A lone cysteine sits among the hydrophobic side chains at this site, with helices rich in charged residues running alongside. The target is an MmcQ/YjbR family DNA-binding protein from Nocardia neocaledoniensis, possibly just one domain of it, and the binder is a 123-residue nanobody. Structures and outcomes here are all computed, each effect coming from a comparison of predicted interfaces rather than a measurement.

Target sequence: MEVTGEDVRAVVASLAETVEQFAWGMPIFKVAGKLFLTLPEEETSMAVRCPIIDRDELVLAEPAKFWIADHEANNPWVRVRLAALDDREELTAIVTDSWRLAAPRALLEDAGS

Starting nanobody: QVQLVETGGGLVQAGGSLRLSCAASGSIYRLNGIGWFRQAPGKEREFVATIIIVPDSAYYADSVKGRFTISRDNGKNMVYLQMHSLKPEDTAIYYCAAVASMVLKLPQFYAYWGQGTQVTVSS

The predicted pose of the binder on its target:
Amino acid sequence: MEVTGEDVRAVVASLAETVEQFAWGMPIFKVAGKLFLTLPEEETSMAVRCPIIDRDELVLAEPAKFWIADHEANNPWVRVRLAALDDREELTAIVTDSWRLAAPRALLEDAGS
Amino acid sequence: QVQLVETGGGLVQAGGSLRLSCAASGSIYRLNGIGWFRQAPGKEREFVATIIIVPDSAYYADSVKGRFTISRDNGKNMVYLQMHSLKPEDTAIYYCAAVASMVLKLPQFYAYWGQGTQVTVSS
Repeated sequence: MEVTGEDVRAVVASLAETVEQFAWGMPIFKVAGKLFLTLPEEETSMAVRCPIIDRDELVLAEPAKFWIADHEANNPWVRVRLAALDDREELTAIVTDSWRLAAPRALLEDAGS
Repeated sequence: QVQLVETGGGLVQAGGSLRLSCAASGSIYRLNGIGWFRQAPGKEREFVATIIIVPDSAYYADSVKGRFTISRDNGKNMVYLQMHSLKPEDTAIYYCAAVASMVLKLPQFYAYWGQGTQVTVSS
């Protein structure tokens, strides 16, 4: 079953203090005012937060799933090809990790309880 | 800054059941997931199961789906691996591991590891 933008929205809806907005011609998602996910035109991919060291290793290990947009080379973001994901659980891990990187510590401590 | 301690390993007959426990302490809020890998003699560590802390969602290797269940005791930092219908092929050292990254199936992305607990399944 192919992962879609609706699956992304379902995962985001399960995470605390998230808001979907529309900007730059696409859906964007924030936690407590901080951007953590974008869902570009046609919803075939998404951009998520990822430390540069981890991102570079991900692209090397799984280039069918992950890539680096040219304008984001020095920023801690990775692009994810949704159709290449194995299942909804892999999607959940990716979305949740980006949410954690953007969320304030107090929210993380409350949500993990 | 995260410590993991496994308990519950042992010897069990094929078809039997066993429950492993992992006690996690430290900066748990930094983690994406806590899970289990296993290593049989002469083999590489392989993914078994991981639970994503938020939302509380479980992810399994194909070889254990339907037989193993991973769960977490909310607020107590305990993660359990309930194993049923055990086979001799499940014999391995089982390691609790924690990940602060988006990749759940590859051991190189797991930053924290326990010492391991031996599970032996006799035929």

Numbering is sequential along each chain, with no antibody scheme. That cysteine is the target's Cys50, and the binder's CDR3 rests against it and its neighbours through Met102. CDR2 lies along the target helix bearing Glu89, Ala93 and Thr96, while CDR1 reaches toward the target's C-terminal end. Each variant carries one swap in the binder and is compared with the template, meaning the best design so far.

## Phe109 to Arg

Put simply, Phe109 to Arg is predicted to make this binder stick much less tightly. The CDR3 ring lies against the target's Glu57 and Leu58. Arginine forms a salt bridge with Glu57 but leaves Leu58, and the binder's Met102 and Val54 lose some packing too. An exposed ion pair seems poor payment for that nonpolar contact.

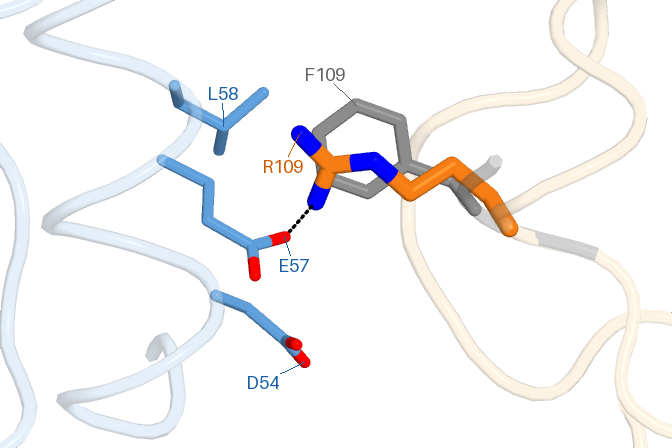
Phe109 to Arg beside target Glu57 and Leu58, with the old side chain gray, the new one orange and target residues blue. Each close-up shows one of several predicted models, with close polar atoms joined by dashes; a bond that most other predictions lack is treated as absent in the text.

## Ile52 to Arg

Per the model, Ile52 to Arg probably impairs recognition of the target severely. This CDR2 isoleucine sits on the target's Thr92, Ala93 and Thr96. The variant finds no reliable placement, so I can only infer that a long, charged side chain fits badly against that helix face.

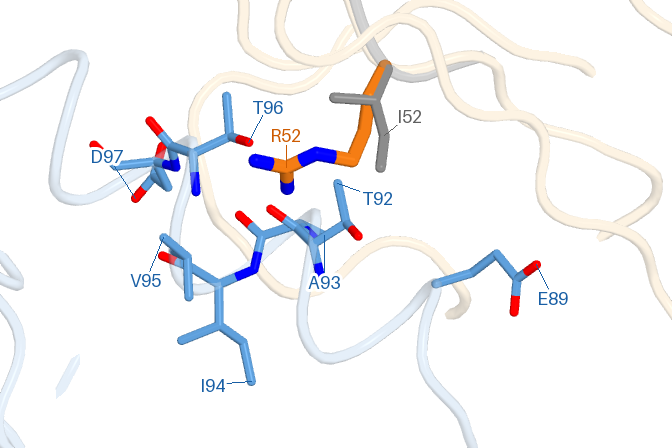
Ile52 to Arg, overlaid on the template's pose, near target Thr92, Ala93 and Thr96.

## Tyr29 to Met

With Tyr29 to Met, predicted binding weakens sharply. The CDR1 tyrosine spans the target's Arg105, Leu108 and Glu109, whereas methionine keeps only Glu109. The binder's Leu106 picks up target Glu62, but its framework Arg72 loses a hydrogen bond to the backbone of target Gly112, and its Val54 leaves target Trp99. A flexible chain apparently cannot cover what a flat ring does.

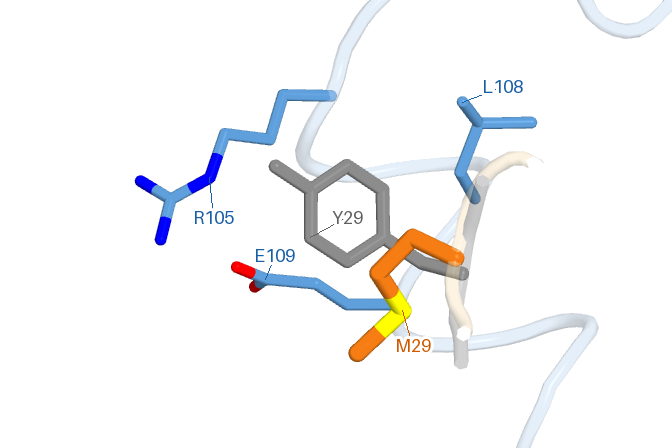
Tyr29 to Met beside target Arg105, Leu108 and Glu109.

## Leu31 to Gly

Leu31 to Gly in the binder likely gives a poorer binder than the template. The CDR1 leucine only grazes the target's Arg100, and glycine makes a backbone hydrogen bond to it. But the pose shifts: CDR2 and CDR3 gain some packing while the binder's Tyr29 comes off its target helix. Leucine may help hold the loop in shape.

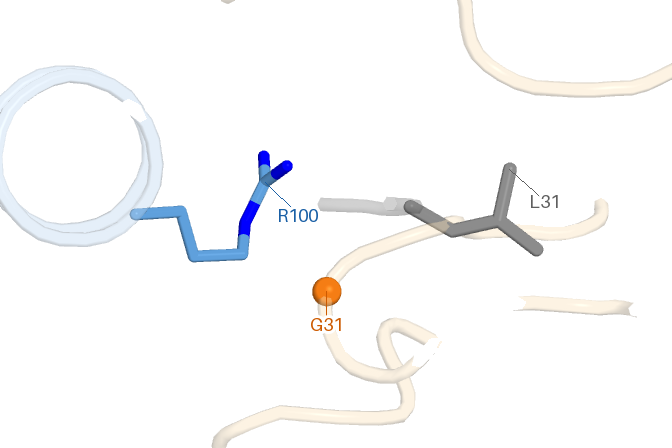
Leu31 to Gly near target Arg100.

## Tyr59 to Asn

Here's my read on Tyr59 to Asn: probably a gain in predicted affinity. Both side chains at this CDR2 position pack against the target's Glu89, so the contacts don't explain the difference. A small polar amide may simply sit more comfortably by this acidic stretch. Asn59 goes into the template.

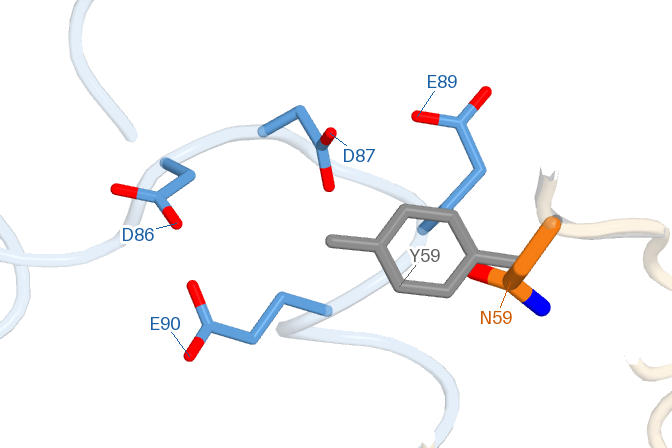
Tyr59 to Asn near target Asp86, Asp87, Glu89 and Glu90.

## Arg30 to Glu

Modelled binding by the Arg30 to Glu variant trails that of the template. An acid near the target's Arg100 looks sensible on paper, but the existing hydrogen bond to Arg100 comes from this CDR1 residue's backbone. Glutamate loses it and hardly reaches Arg100, forming no salt bridge in exchange.

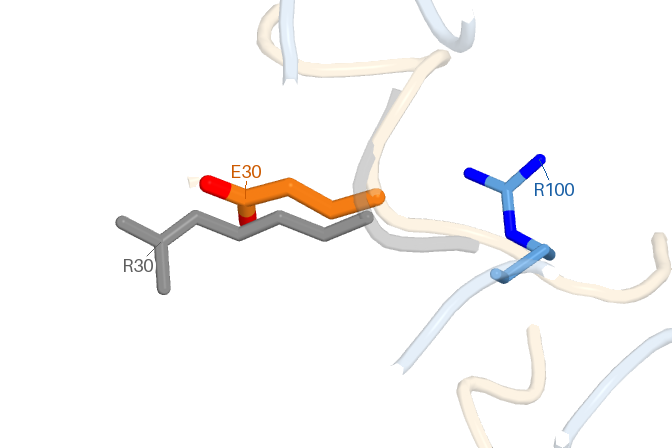
Arg30 to Glu near target Arg100.

## Phe109 to Leu

Put simply, Phe109 to Leu should, by the prediction, loosen the binder's grip considerably. Leucine still touches the target's Glu57 and Leu58, and the binder's Ser101, Met102 and Val103 even gain contacts, so the contacts alone don't account for it. Taken with the arginine variant, this suggests the position needs the breadth and rigidity of a ring.

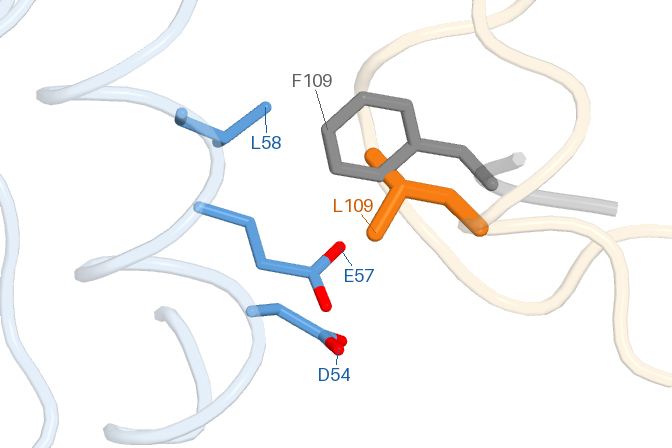
Phe109 to Leu beside target Asp54, Glu57 and Leu58.

## Ser101 to Arg

Per the model, Ser101 to Arg probably does serious harm to recognition. The CDR3 serine just brushes the target's Asp97 and Arg100. Arginine could in principle pair with Asp97, yet no dependable pose emerges. There may be little room here, right beside the binder's Met102.

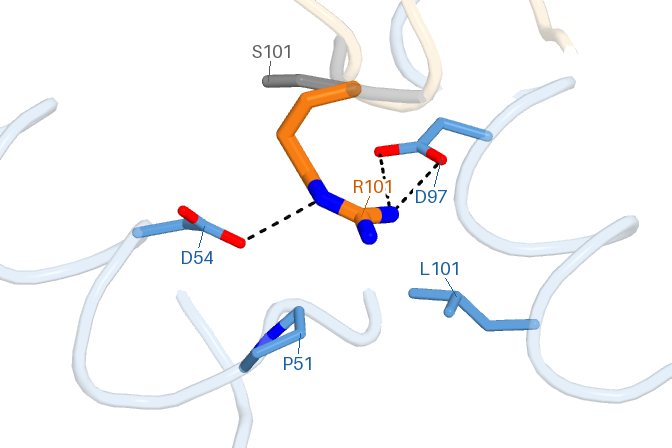
Ser101 to Arg near target Pro51, Asp54, Asp97 and Leu101.

## Leu31 to Arg

With Leu31 to Arg, computed binding falls steeply. In the current template, this leucine's backbone hydrogen-bonds to the target's Arg100; the variant cannot be placed with confidence. Like charges may repel, though the glycine result suggests that leucine also contributes something of its own to CDR1.

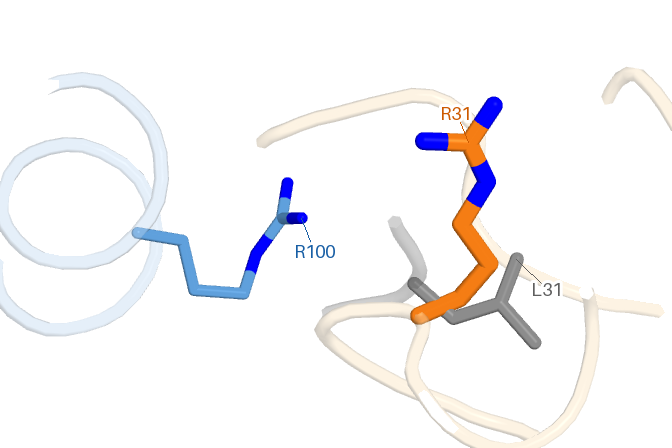
Leu31 to Arg, overlaid on the template's pose, near target Arg100.

## Ser101 to Ile

Ser101 to Ile in the binder is predicted to leave it far poorer than the template. Serine's light touch on the target's Asp97 and Arg100 gives way to an unresolved pose. Isoleucine is uncharged, so bulk, or the loss of the hydroxyl, is the likelier problem it shares with arginine.

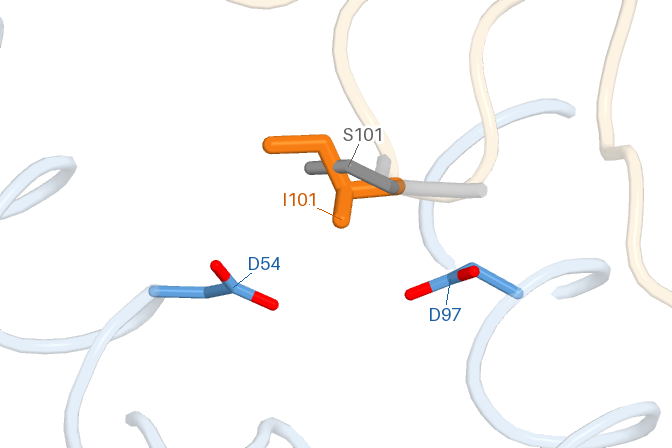
Ser101 to Ile near target Asp54 and Asp97.

## Tyr29 to Phe

My read on Tyr29 to Phe is probably no real difference in predicted affinity. Phenylalanine covers the target's Arg105, Leu108 and Glu109 as tyrosine does, and the binder's Phe109 adds a contact with target Ala61. Set beside methionine, this points to the ring as what matters and the hydroxyl as dispensable. The template keeps tyrosine.

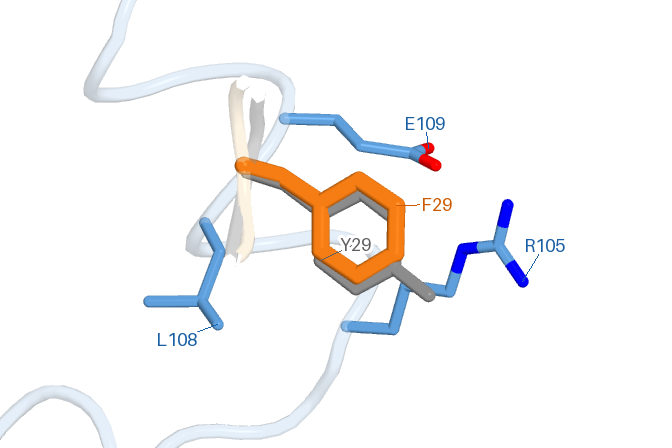
Tyr29 to Phe beside target Arg105, Leu108 and Glu109.

## Pro55 to Leu

Modelled binding by the Pro55 to Leu variant surpasses that of the template. The CDR2 proline rests on the target's Thr92, while leucine reaches Ser14 and Leu15 near the target's N-terminus. The binder's Val54 also gains packing on target Thr96, and its Leu106 on target Glu62. A medium aliphatic side chain seems well matched to this new patch, and Leu55 is carried forward.

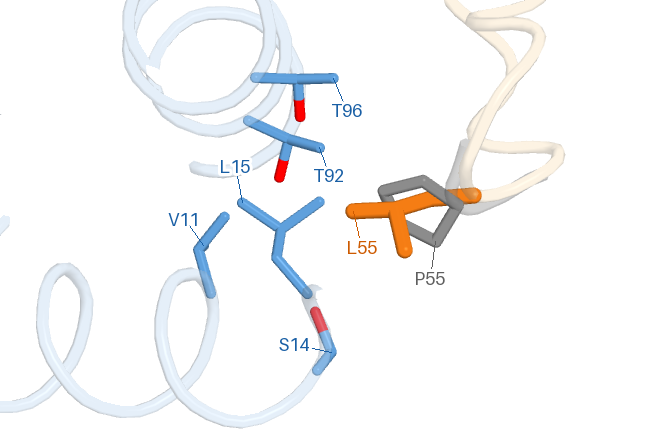
Pro55 to Leu among target Val11, Ser14, Leu15, Thr92 and Thr96.

## Met102 to Arg

Put simply, Met102 to Arg is expected to make this binder hold on far less tightly. Methionine nestles among the target's Cys50, Leu58, Phe66, Val78, Ile94 and Asp97. Arginine gains a salt bridge to Asp97 and a hydrogen bond to the backbone of target Arg49, but gives up Phe66 and Val78, and other CDR3 contacts fall away. Putting a charge in this greasy pocket probably costs more than the polar bonds return.

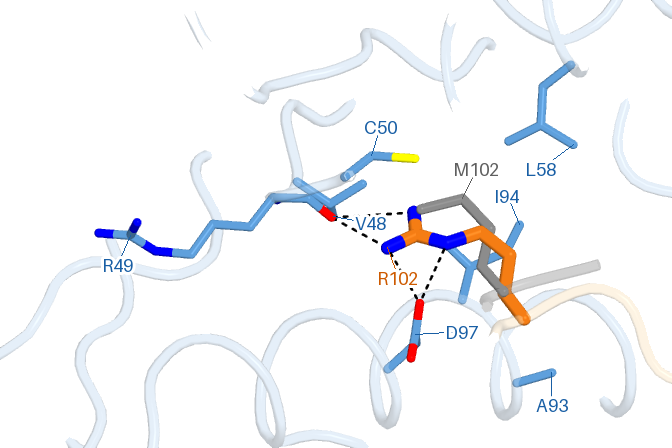
Met102 to Arg among target Arg49, Cys50, Leu58, Ile94 and Asp97.

## Leu55 to Tyr

Per the model, Leu55 to Tyr probably damages recognition badly. Leucine fits against the target's Ser14 and Leu15, but tyrosine yields no trustworthy pose. With leucine doing better than both proline and tyrosine, I infer a spot that rewards some reach but cannot take a large, rigid ring.

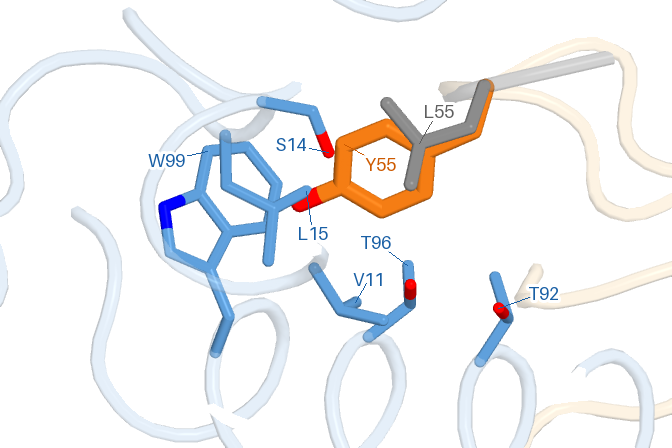
Leu55 to Tyr, overlaid on the template's pose, near target Ser14, Leu15 and Trp99.

## Ala58 to Ile

With Ala58 to Ile, predicted binding drops heavily. This CDR2 alanine makes only glancing contact with the target's Glu89, and the variant's pose is uncertain. The contacts offer no explanation; perhaps the branched side chain disturbs the nanobody's own loop.

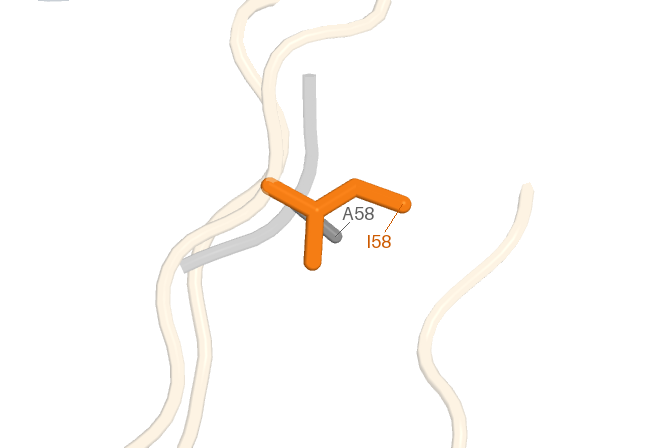
Ala58 to Ile, overlaid on the template's pose, with no target residue close enough to draw.

## Ser101 to Asp

Ser101 to Asp in the binder likely makes for a much poorer binder in the model. Serine sits at the fringe of the target's Asp97 and Arg100, and with aspartate the complex again fails to settle. Repulsion from Asp97 may contribute, but basic, nonpolar and acidic replacements all fare alike, which suggests a need for something as small as serine.

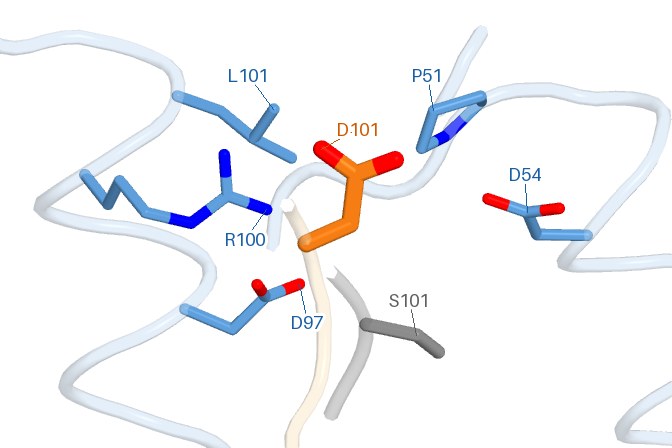
Ser101 to Asp, overlaid on the template's pose, near target Asp54, Asp97 and Arg100.

## Leu104 to Ile

Here's my read on Leu104 to Ile: probably a gain in computed affinity. Both isomers pack on the target's Ala93 from CDR3, so the contacts don't reveal why. Branching closer to the backbone may steady the loop or fit the small alanine more snugly. Ile104 joins the template.

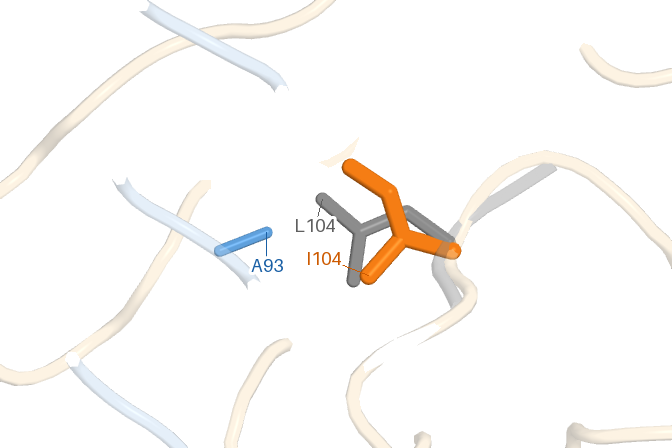
Leu104 to Ile beside target Ala93.

## Ile52 to Tyr

Predicted binding by the Ile52 to Tyr variant falls far behind that of the template. Isoleucine here packs on the target's Ala93 and Thr96. Tyrosine hydrogen-bonds to the backbone of target Glu89 and Ala93 and packs on Thr92 and Ala93, but leaves Thr96. The binder's Asn74 gains a bond to the backbone of target Ser113, while its Val54, Ser57 and Met102 each lose packing. As with arginine, a bigger side chain seems to unsettle a close fit.

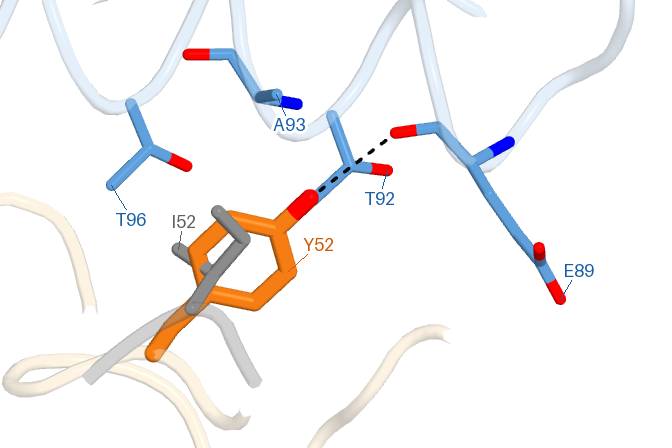
Ile52 to Tyr beside target Glu89, Thr92, Ala93 and Thr96.

## What this target wants

The best design combines Tyr59 to Asn, Pro55 to Leu and Leu104 to Ile. It is predicted to bind far better than the starting nanobody, with a confidently modelled interface.

Final nanobody: QVQLVETGGGLVQAGGSLRLSCAASGSIYRLNGIGWFRQAPGKEREFVATIIIVLDSANYADSVKGRFTISRDNGKNMVYLQMHSLKPEDTAIYYCAAVASMVIKLPQFYAYWGQGTQVTVSS

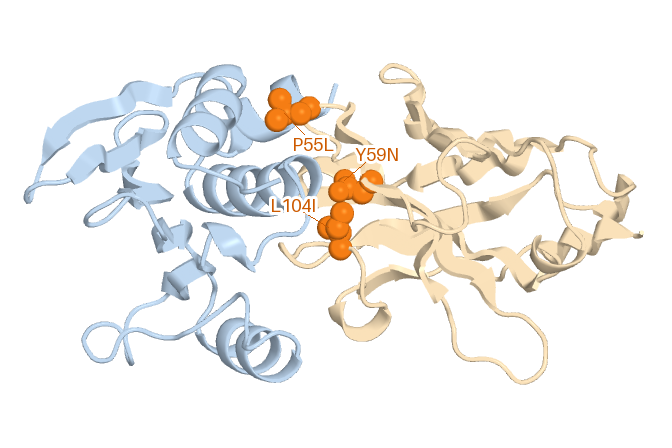
The final complex, with the target pale blue, the binder pale orange and the side chains that differ from the start as orange spheres.

The predictions favor an interface built on well-fitted nonpolar side chains. In CDR3, that means Met102 in the pocket around the target's Cys50, an aromatic ring at 109 over target Glu57 and Leu58, and isoleucine at 104 on target Ala93. CDR1 needs a ring at 29, tyrosine or phenylalanine, across target Arg105, Leu108 and Glu109. CDR2 does best with compact Ile52 on target Ala93 and Thr96, leucine at 55 against target Ser14 and Leu15, and asparagine at 59 beside target Glu89.

The predictions also favor keeping the binder's Arg30, Leu31, Ala58 and Ser101, although their side chains make little direct contact. They argue against extra bulk at binder positions 52, 58 and 101, against tyrosine at 55, and against trading packing for polar bonds. The target's surface offers plenty of acidic partners, but every arginine introduced is predicted to weaken binding, even when its salt bridge forms.